The target is a phage tail assembly protein from Moraxellaceae, or possibly one domain of it: MSNQNQNTANPTHLVAEQLNTHTMIVLKFPIKNGLGETVSELKMRRAKVGDLRTVGQMKNEMEQELALFACLTGLVPEDLDLLDTADYKQIQDTFRKFSE

The starting binder is a nanobody (VHH): QLQLVESGGGLVQAGGSLRLSCTASGRTGVMGWFRQGPGKEREFVALIIISLGFKYYADSVKGRFTISRDNAKNTLYLQMNSLKSEDTAVYYCAADRRRFSDPFEYKYWGKGTRVTVSS

Predicted structure:
């Protein structure tokens, strides 16, 4: 049940495997999120098949893309609408690079 | 109406390589490879989201298989290297018109091409 037995390192090991997939994106034009905080950079994780499965339930393809990128960056879709198009392109380019 | 025709299957020794091809008769948003081994359920192998160039692989083939596409020929490839006996399966090309479709619900499927890896 608990990791307290001998394997405190097991939870640390799993966390380390999960964290090494993020990419930092520095915004050219910072935005203010829905909480009023200034956002000047994003951490974007790699996509998994489960993410495609989740957004695949939506009907509108543009809404699917926004939902996917919101999930990967930790923003909400409404915050992505505030991005300069150059910064949105950085997100798209980063997504493509995940396959490399 | 969209038709997918696979080719390139065959018999290969373990450690060998093989390249599968799949030609699509029309536009696709996403294409992928699935396989079904003897007595097993069909499983995901790899996909490519065409306009984005995004590729994703099952863990069991990552590093050994490479998915790619020739847009001029409307042809999807799967380069399979370092083949193992557990890669023996019928390989299916699959596709959907929408880029972000659920891989397990792609609407268009080929008839499959058989790959046998001998030890």
């Amino acid at each position: 049940m608990s990791n307290q037995n001998q394997n405190t390192a097991n939870p640390t090991h799993l966390v380390a495997e999960q964290l090494n997939t993020h990419t930092m994106i520095v915004l050219k034009f910072p935005i203010k999120n829905g909480l009023g905080e200034t956002v000047s950079e994003l951490k974007m994780r790699r996509a998994k098949v489960g993410d495609l499965r989740t957004v695949g339930q939506m009907k509108n393809e543009m809404e699917q893309e926004l939902a996917l990128f919101a999930c990967l960056t930790g923003l909400v879709p409404e915050d992505l609408d505030l991005l300069d198009t150059a910064d949105y392109k950085q997100i798209q380019d980063t997504f493509r690079k995940f396959s490399e | 109406q969209l038709q997918l025709v696979e080719s390139g299957g065959g018999l290969v020794q373990a450690g060998g390589s093989l390249r599968l091809s799949c030609t699509a008769s029309g536009r696709t948003g996403v294409m992928g490879w699935f396989r079904q081994g003897p007595g097993k359920e069909r499983e995901f192998v790899a996909l490519i989201i065409i306009s984005l160039g995004f590729k994703y692989y099952a863990d069991s083939v990552k590093g050994r298989f490479t998915i790619s596409r020739d847009n001029a020929k409307n042809t999807l490839y799967l380069q399979m290297n370092s083949l193992k006996s557990e890669d023996t399966a019928v390989y299916y090309c699959a596709a959907d018109r929408r880029r972000f479709s659920d891989p397990f619900e792609y609407k268009y499927w080929g008839k499959g091409t058989r790959v046998t890896v001998s030890s």

The site on the target is mostly helical. It offers hydrophobic side chains (V49, L52, L68, F69, F95, F98) among polar and charged ones (R53, Q57, E61, Q64, E65, Q92, R96, S99), with R46 and A47 in an adjoining loop.

Nothing here is measured in the lab: structures and effects on binding are all predictions. Numbering runs sequentially along each chain and follows no antibody scheme. From here on, residues belong to the binder unless marked as the target's. The starting nanobody has no reliably predicted position on the target.

## Trial 1: positions 54 and 55

F54->Y + K55->T leaves predicted affinity about the same. Both replacements lie in CDR2, the second binding loop, where they add a hydroxyl to an aromatic ring and remove a positive charge. The model still cannot place the nanobody, so there are no contacts to compare, and the starting design stays.

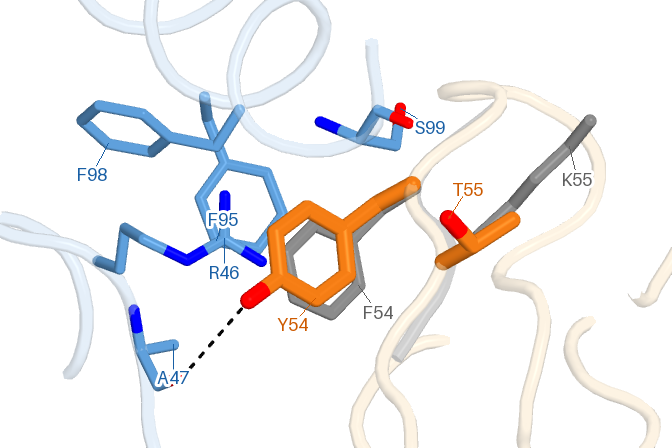
F54->Y + K55->T, with the old side chains in gray, the new ones in orange and target residues R46, A47, F95, F98 and S99 in blue. Each close-up shows one of several predicted models, with close polar atoms joined by dashes; the discussion ignores those that don't recur across predictions.

## Trial 2: positions 52 and 101

With L52->Y + S101->A, predicted affinity increases sharply. The nanobody now settles into a defined pose. Y52, in CDR2, lies against target Q92, F95 and R96 and hydrogen-bonds to target E65 and Q92. Tyrosine suits such a mixed patch, with a ring to cover nonpolar surface and a hydroxyl for polar partners that leucine cannot satisfy.

A101, in CDR3, only grazes target L52 and G56. That makes Y52 the likelier cause, though the trial does not separate them. Both replacements carry forward.

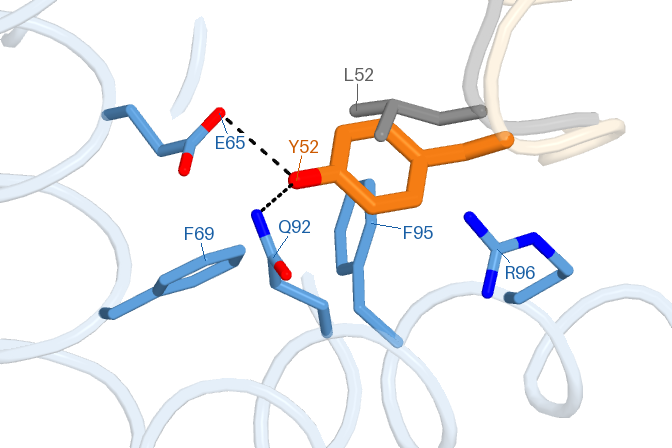
L52->Y beside target E65, F69, Q92, F95 and R96.

## Trial 3: positions 52, 56, 103 and 104

Y52->D + Y56->K + P103->A + F104->V comes out far behind in the prediction. In the best design so far, Y56 rests on target K48 and V49, P103 on target V49 and L52, and F104 on target R53. The variant gives up all these rings along with that of Y52, and its placement becomes uncertain. D52 would also bring a negative charge near target E65. Any of these changes could contribute, and none is kept.

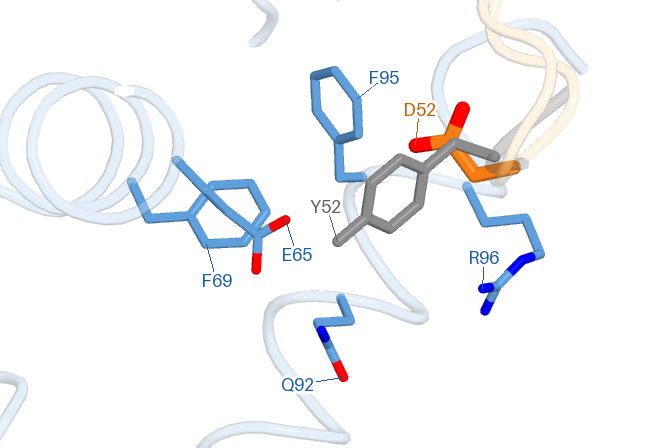
Y52->D, laid onto the earlier design's pose, with target E65, F69, Q92, F95 and R96.

## Trial 4: positions 100 and 104

The variant F100->G + F104->S is a much poorer predicted binder and is dropped. F100 normally sits against target Q64, E65, L68 and F95, while F104 covers target R53. Glycine and serine can replace little of that surface, and glycine may also loosen CDR3. Either effect could explain why no dependable pose remains.

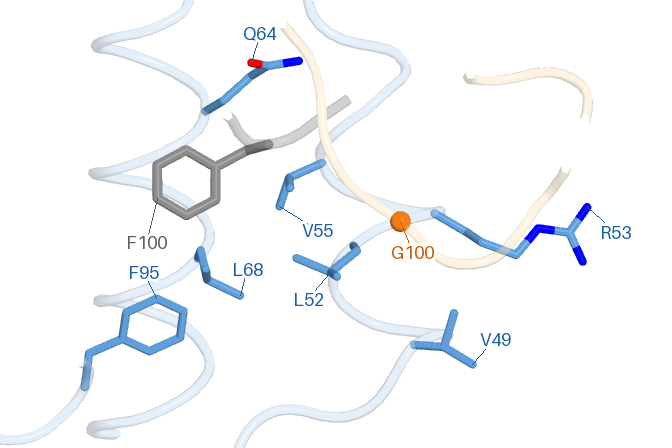
F100->G, laid onto the earlier design's pose, with target residues including L52, Q64, L68 and F95.

## Trial 5: positions 55 and 103

After K55->Y + P103->V, the modelled interface deteriorates. The pose survives, and Y55 keeps the lysine's contact with target S99 while adding a backbone hydrogen bond to it. However, G53 loses its own backbone bond to that serine. V103 leans on target R53, where proline touched target V49 and L52. Leaving that hydrophobic patch is a plausible cost, and neither replacement is retained.

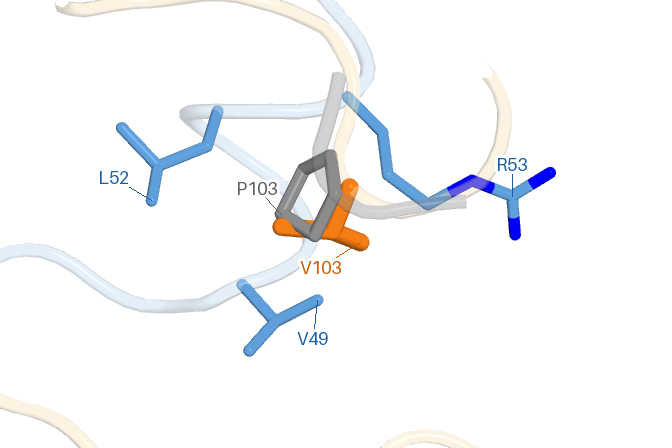
P103->V near target V49, L52 and R53.

## Trial 6: positions 52 and 104

For Y52->L + F104->G, predicted affinity decreases steeply. Leucine cannot make the tyrosine's hydrogen bonds to target E65 and Q92, and glycine has no side chain to lay over target R53. With both CDR2 and CDR3 stripped of a ring, the model finds no convincing arrangement. The best design so far stands.

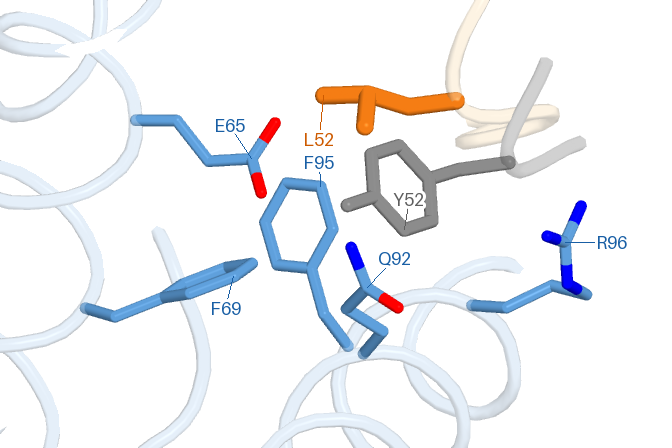
Y52->L with target E65, F69, Q92, F95 and R96.

## Trial 7: positions 56 and 101 to 103

Y56->K + A101->M + D102->Y + P103->A gives a far poorer predicted binder, which is discarded. D102 forms a salt bridge with target R53 and a hydrogen bond to target Q57, and a neutral tyrosine cannot reproduce the charge pairing. Methionine adds bulk where alanine sits close to the target, while the other replacements alter the packing around target V49. The variant has no clear pose, so these possible costs cannot be told apart.

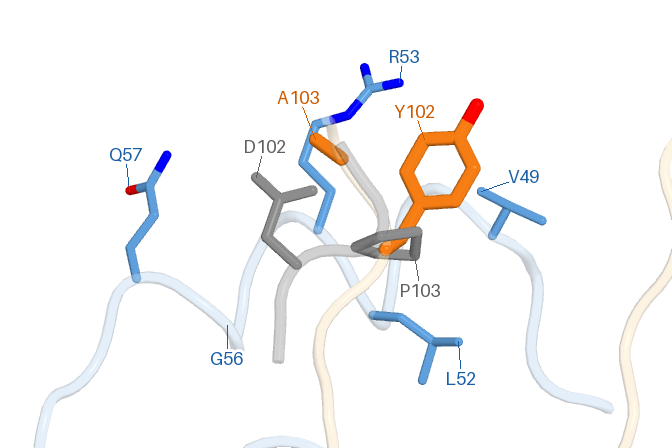
D102->Y + P103->A with target V49, L52, R53, G56 and Q57.

## Trial 8: positions 52 and 54

With Y52->L + F54->Y, the modelled interface deteriorates badly, and the pair is set aside. F54 lies against target A47, F95 and F98, and tyrosine would preserve a ring there. Position 52, in contrast, loses both ring and hydroxyl, making it the likelier reason the pose dissolves. A101 is still present and does not hold this variant in place.

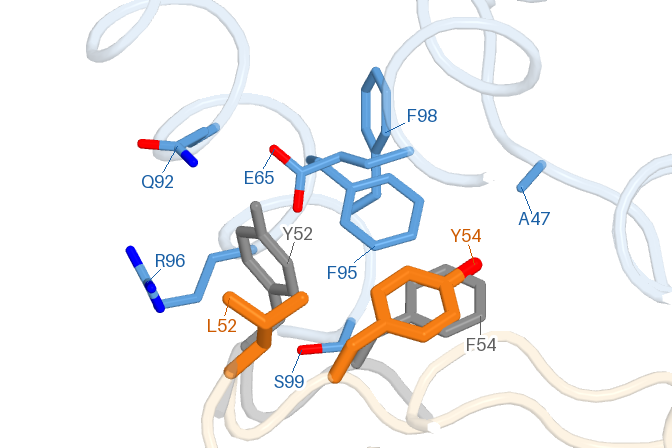
Y52->L + F54->Y among target residues including A47, E65, Q92, F95 and F98.

## Trial 9: positions 51, 55, 56 and 102

The combination S51->E + K55->T + Y56->V + D102->V falls far behind in the prediction. Valines remove the ring of Y56 from target K48 and V49 and the charge of D102 from target R53. S51 only brushes target R96, but a glutamate there might be repelled by target E65. Threonine shortens the side chain that meets target S99. Without a reliable pose the cause stays open, and nothing carries forward.

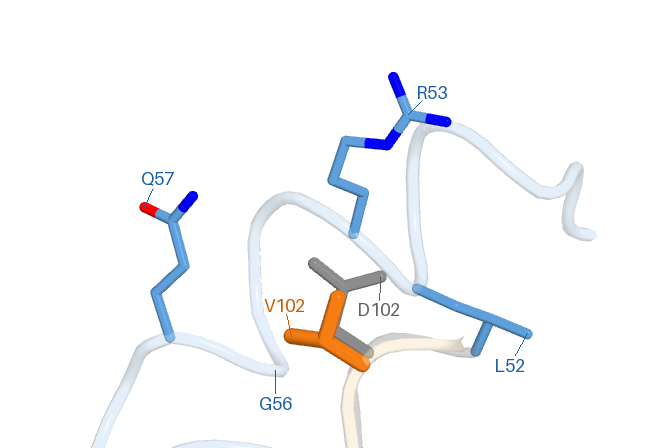
D102->V beside target L52, R53, G56 and Q57.

## Trial 10: positions 54, 56, 98 and 105

F54->Y + Y56->T + R98->E + E105->K comes out ahead in the prediction. Y54 keeps the ring contacts with target A47, F95 and F98 and adds a hydrogen bond to the backbone of target A47. Elsewhere, F104 gains contact with target V49.

There are losses too. T56 only skims the target where tyrosine packed, and E98 gives up the arginine's hydrogen bond to the backbone of target M58. K55 eases away from target S99, and D102 loses its salt bridge with target R53. Position 105 remains marginal, near target Q57. The new bond from Y54 may help outweigh these losses, but the contacts do not settle it. All four replacements join the best design so far.

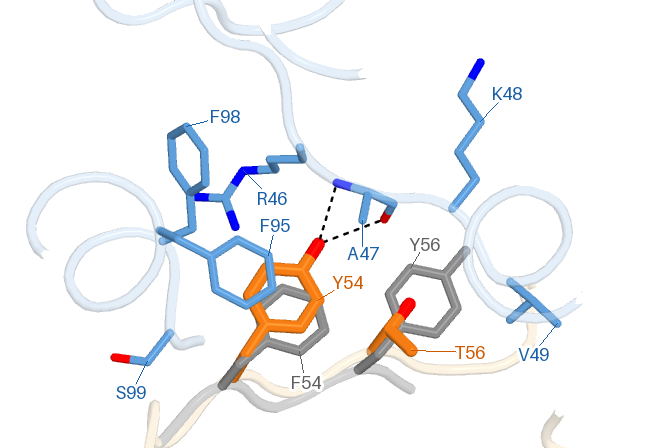
F54->Y + Y56->T with target residues including A47, K48, V49, F95 and F98.

## Trial 11: positions 52 and 104 again

Applied to the updated design, Y52->L + F104->G makes predicted affinity decrease sharply. Y52 by now also reaches target F69, and F104 spans target V49 and R53. Removing both rings leaves the nanobody without a settled position, as in trial 6, so the recent gains do not compensate. The variant is dropped.

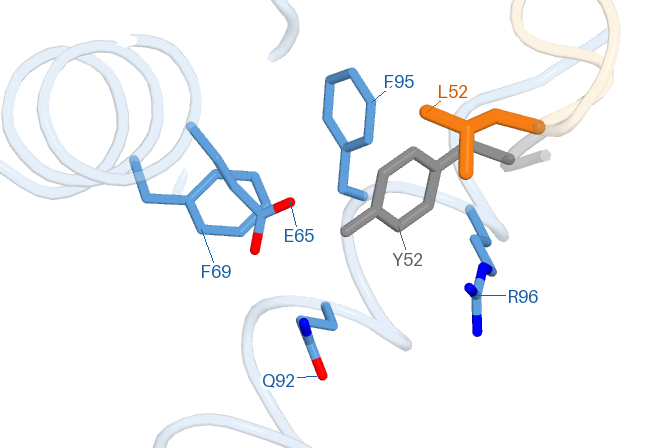
Y52->L next to target E65, F69, Q92, F95 and R96.

## Trial 12: positions 52 and 55

The design with Y52->I + K55->N is a much poorer predicted binder and is not kept. K55 has only glancing contact with target S99 and E100, so the loss of a defined pose more probably traces to position 52. Isoleucine is hydrophobic, but like leucine it offers neither a flat ring nor a hydroxyl.

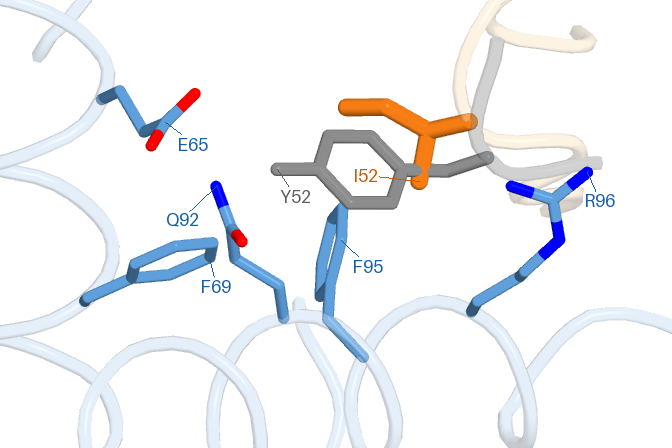
Y52->I with target E65, F69, Q92, F95 and R96.

## Trial 13: positions 52 and 100

Under Y52->K + F100->Y, the modelled interface deteriorates severely. Lysine could in principle pair with target E65, but its flexible chain is a poor stand-in for a ring against target F69 and F95. F100 sits against target Q64, E65 and L68, where an added hydroxyl may lack room. No trustworthy pose emerges to test either idea, and the best design so far is unchanged.

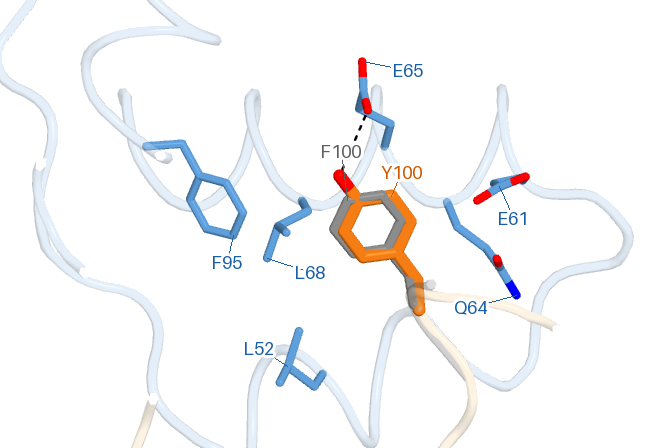
F100->Y near target L52, E61, Q64, E65, L68 and F95.

## Trial 14: positions 51 and 99

S51->K + R99->I yields a better predicted binder. Where serine made little contact, K51 forms a salt bridge with target E65. I99 gives up the arginine's salt bridges to target E61 and E65 but still rests on target E61. In effect, the positive partner for target E65 moves from CDR3 to CDR2.

Meanwhile I49 gains contact with target L52, and D102 loses its hydrogen bond to target Q57. The relocated charge and added hydrophobic contact may together explain the gain. Both replacements are kept.

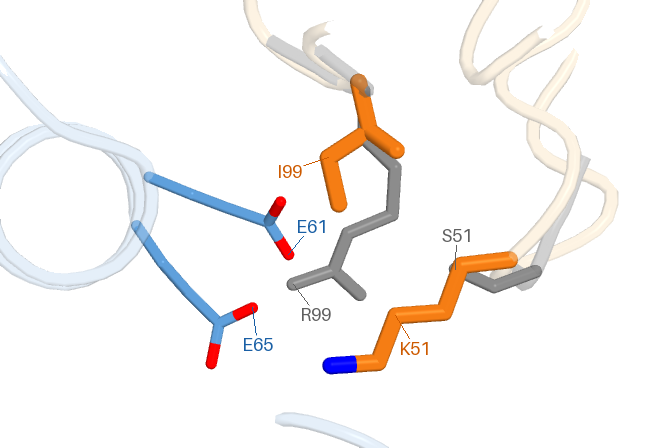
S51->K + R99->I beside target E61 and E65.

## Trial 15: positions 30 and 55

With V30->S + K55->T, predicted affinity increases. T55 retains the backbone hydrogen bond to target R46 and bonds to target S99 through both backbone and side chain, although G53 lets go of that serine. A short hydroxyl side chain seems well matched here. Position 30, in CDR1, makes no lasting target contact before or after, though an indirect effect is possible.

Both replacements carry forward. K55->T also appears in trials 1 and 9 without a gain, so any benefit probably depends on the rest of the interface.

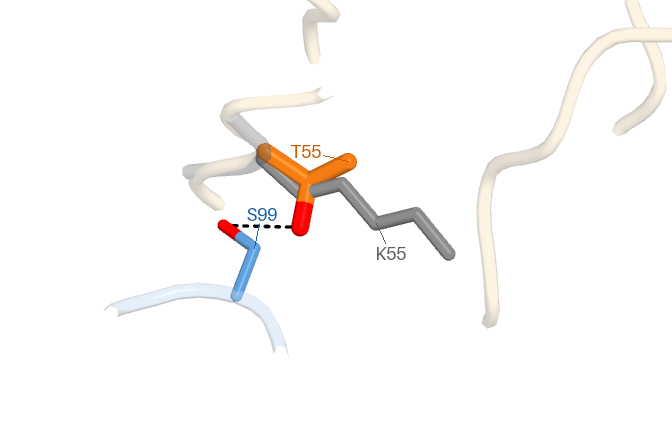
K55->T next to target S99.

## Trial 16: positions 54 and 103

Y54->I + P103->L comes out far behind in the prediction. Isoleucine cannot supply the hydrogen bond to the backbone of target A47 or the ring against target F95 and F98. Leucine replaces a proline that touches target L52 and may help shape CDR3. The model can no longer place the nanobody with confidence, and neither replacement is kept.

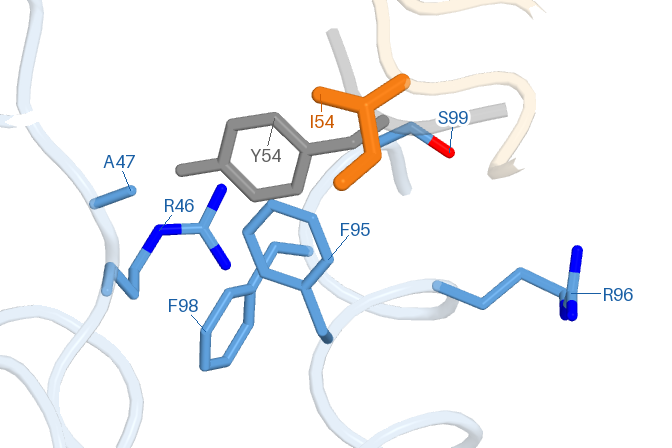
Y54->I with target R46, A47, F95, R96, F98 and S99.

## What this target wants

The best design overall comes from trial 15 and is a far better predicted binder than the start: QLQLVESGGGLVQAGGSLRLSCTASGRTGSMGWFRQGPGKEREFVALIIIKYGYTTYADSVKGRFTISRDNAKNTLYLQMNSLKSEDTAVYYCAADREIFADPFKYKYWGKGTRVTVSS

It carries V30->S + S51->K + L52->Y + F54->Y + K55->T + Y56->T + R98->E + R99->I + S101->A + E105->K.

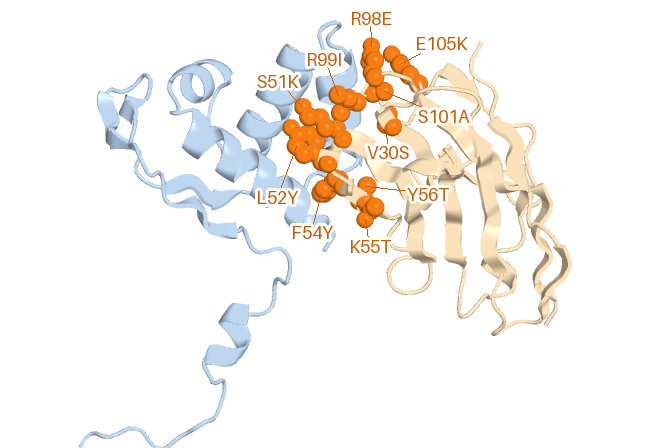
The whole final complex, with the target in pale blue, the binder in pale orange and side chains that differ from the start as orange spheres.

The predictions favor aromatic rings around target F95. Tyrosine at 52 has the strongest support, combining packing with hydrogen bonds to target E65 and Q92. Tyrosine at 54 covers target F95 and F98 while bonding to the backbone of target A47, and phenylalanine at 100 extends the contact to target L68. A second hydrophobic patch, target V49 and L52, is covered by F44, L47, I49, P103 and F104.

Around these, the predictions favor well-placed polar groups: lysine at 51 for target E65, threonine at 55 for target S99, and aspartate at 102 beside target R53. In the final model, D102 again hydrogen-bonds to target Q57, E98 bonds to target Q64, and the backbone of I99 bonds to target E61.

They disfavor aliphatic or charged residues at 52, smaller side chains at 104, isoleucine at 54, and the replacements tried for F100, D102 and P103. Every trial changes several residues together, so these preferences are inferred from combinations and are firmest where the pattern repeats.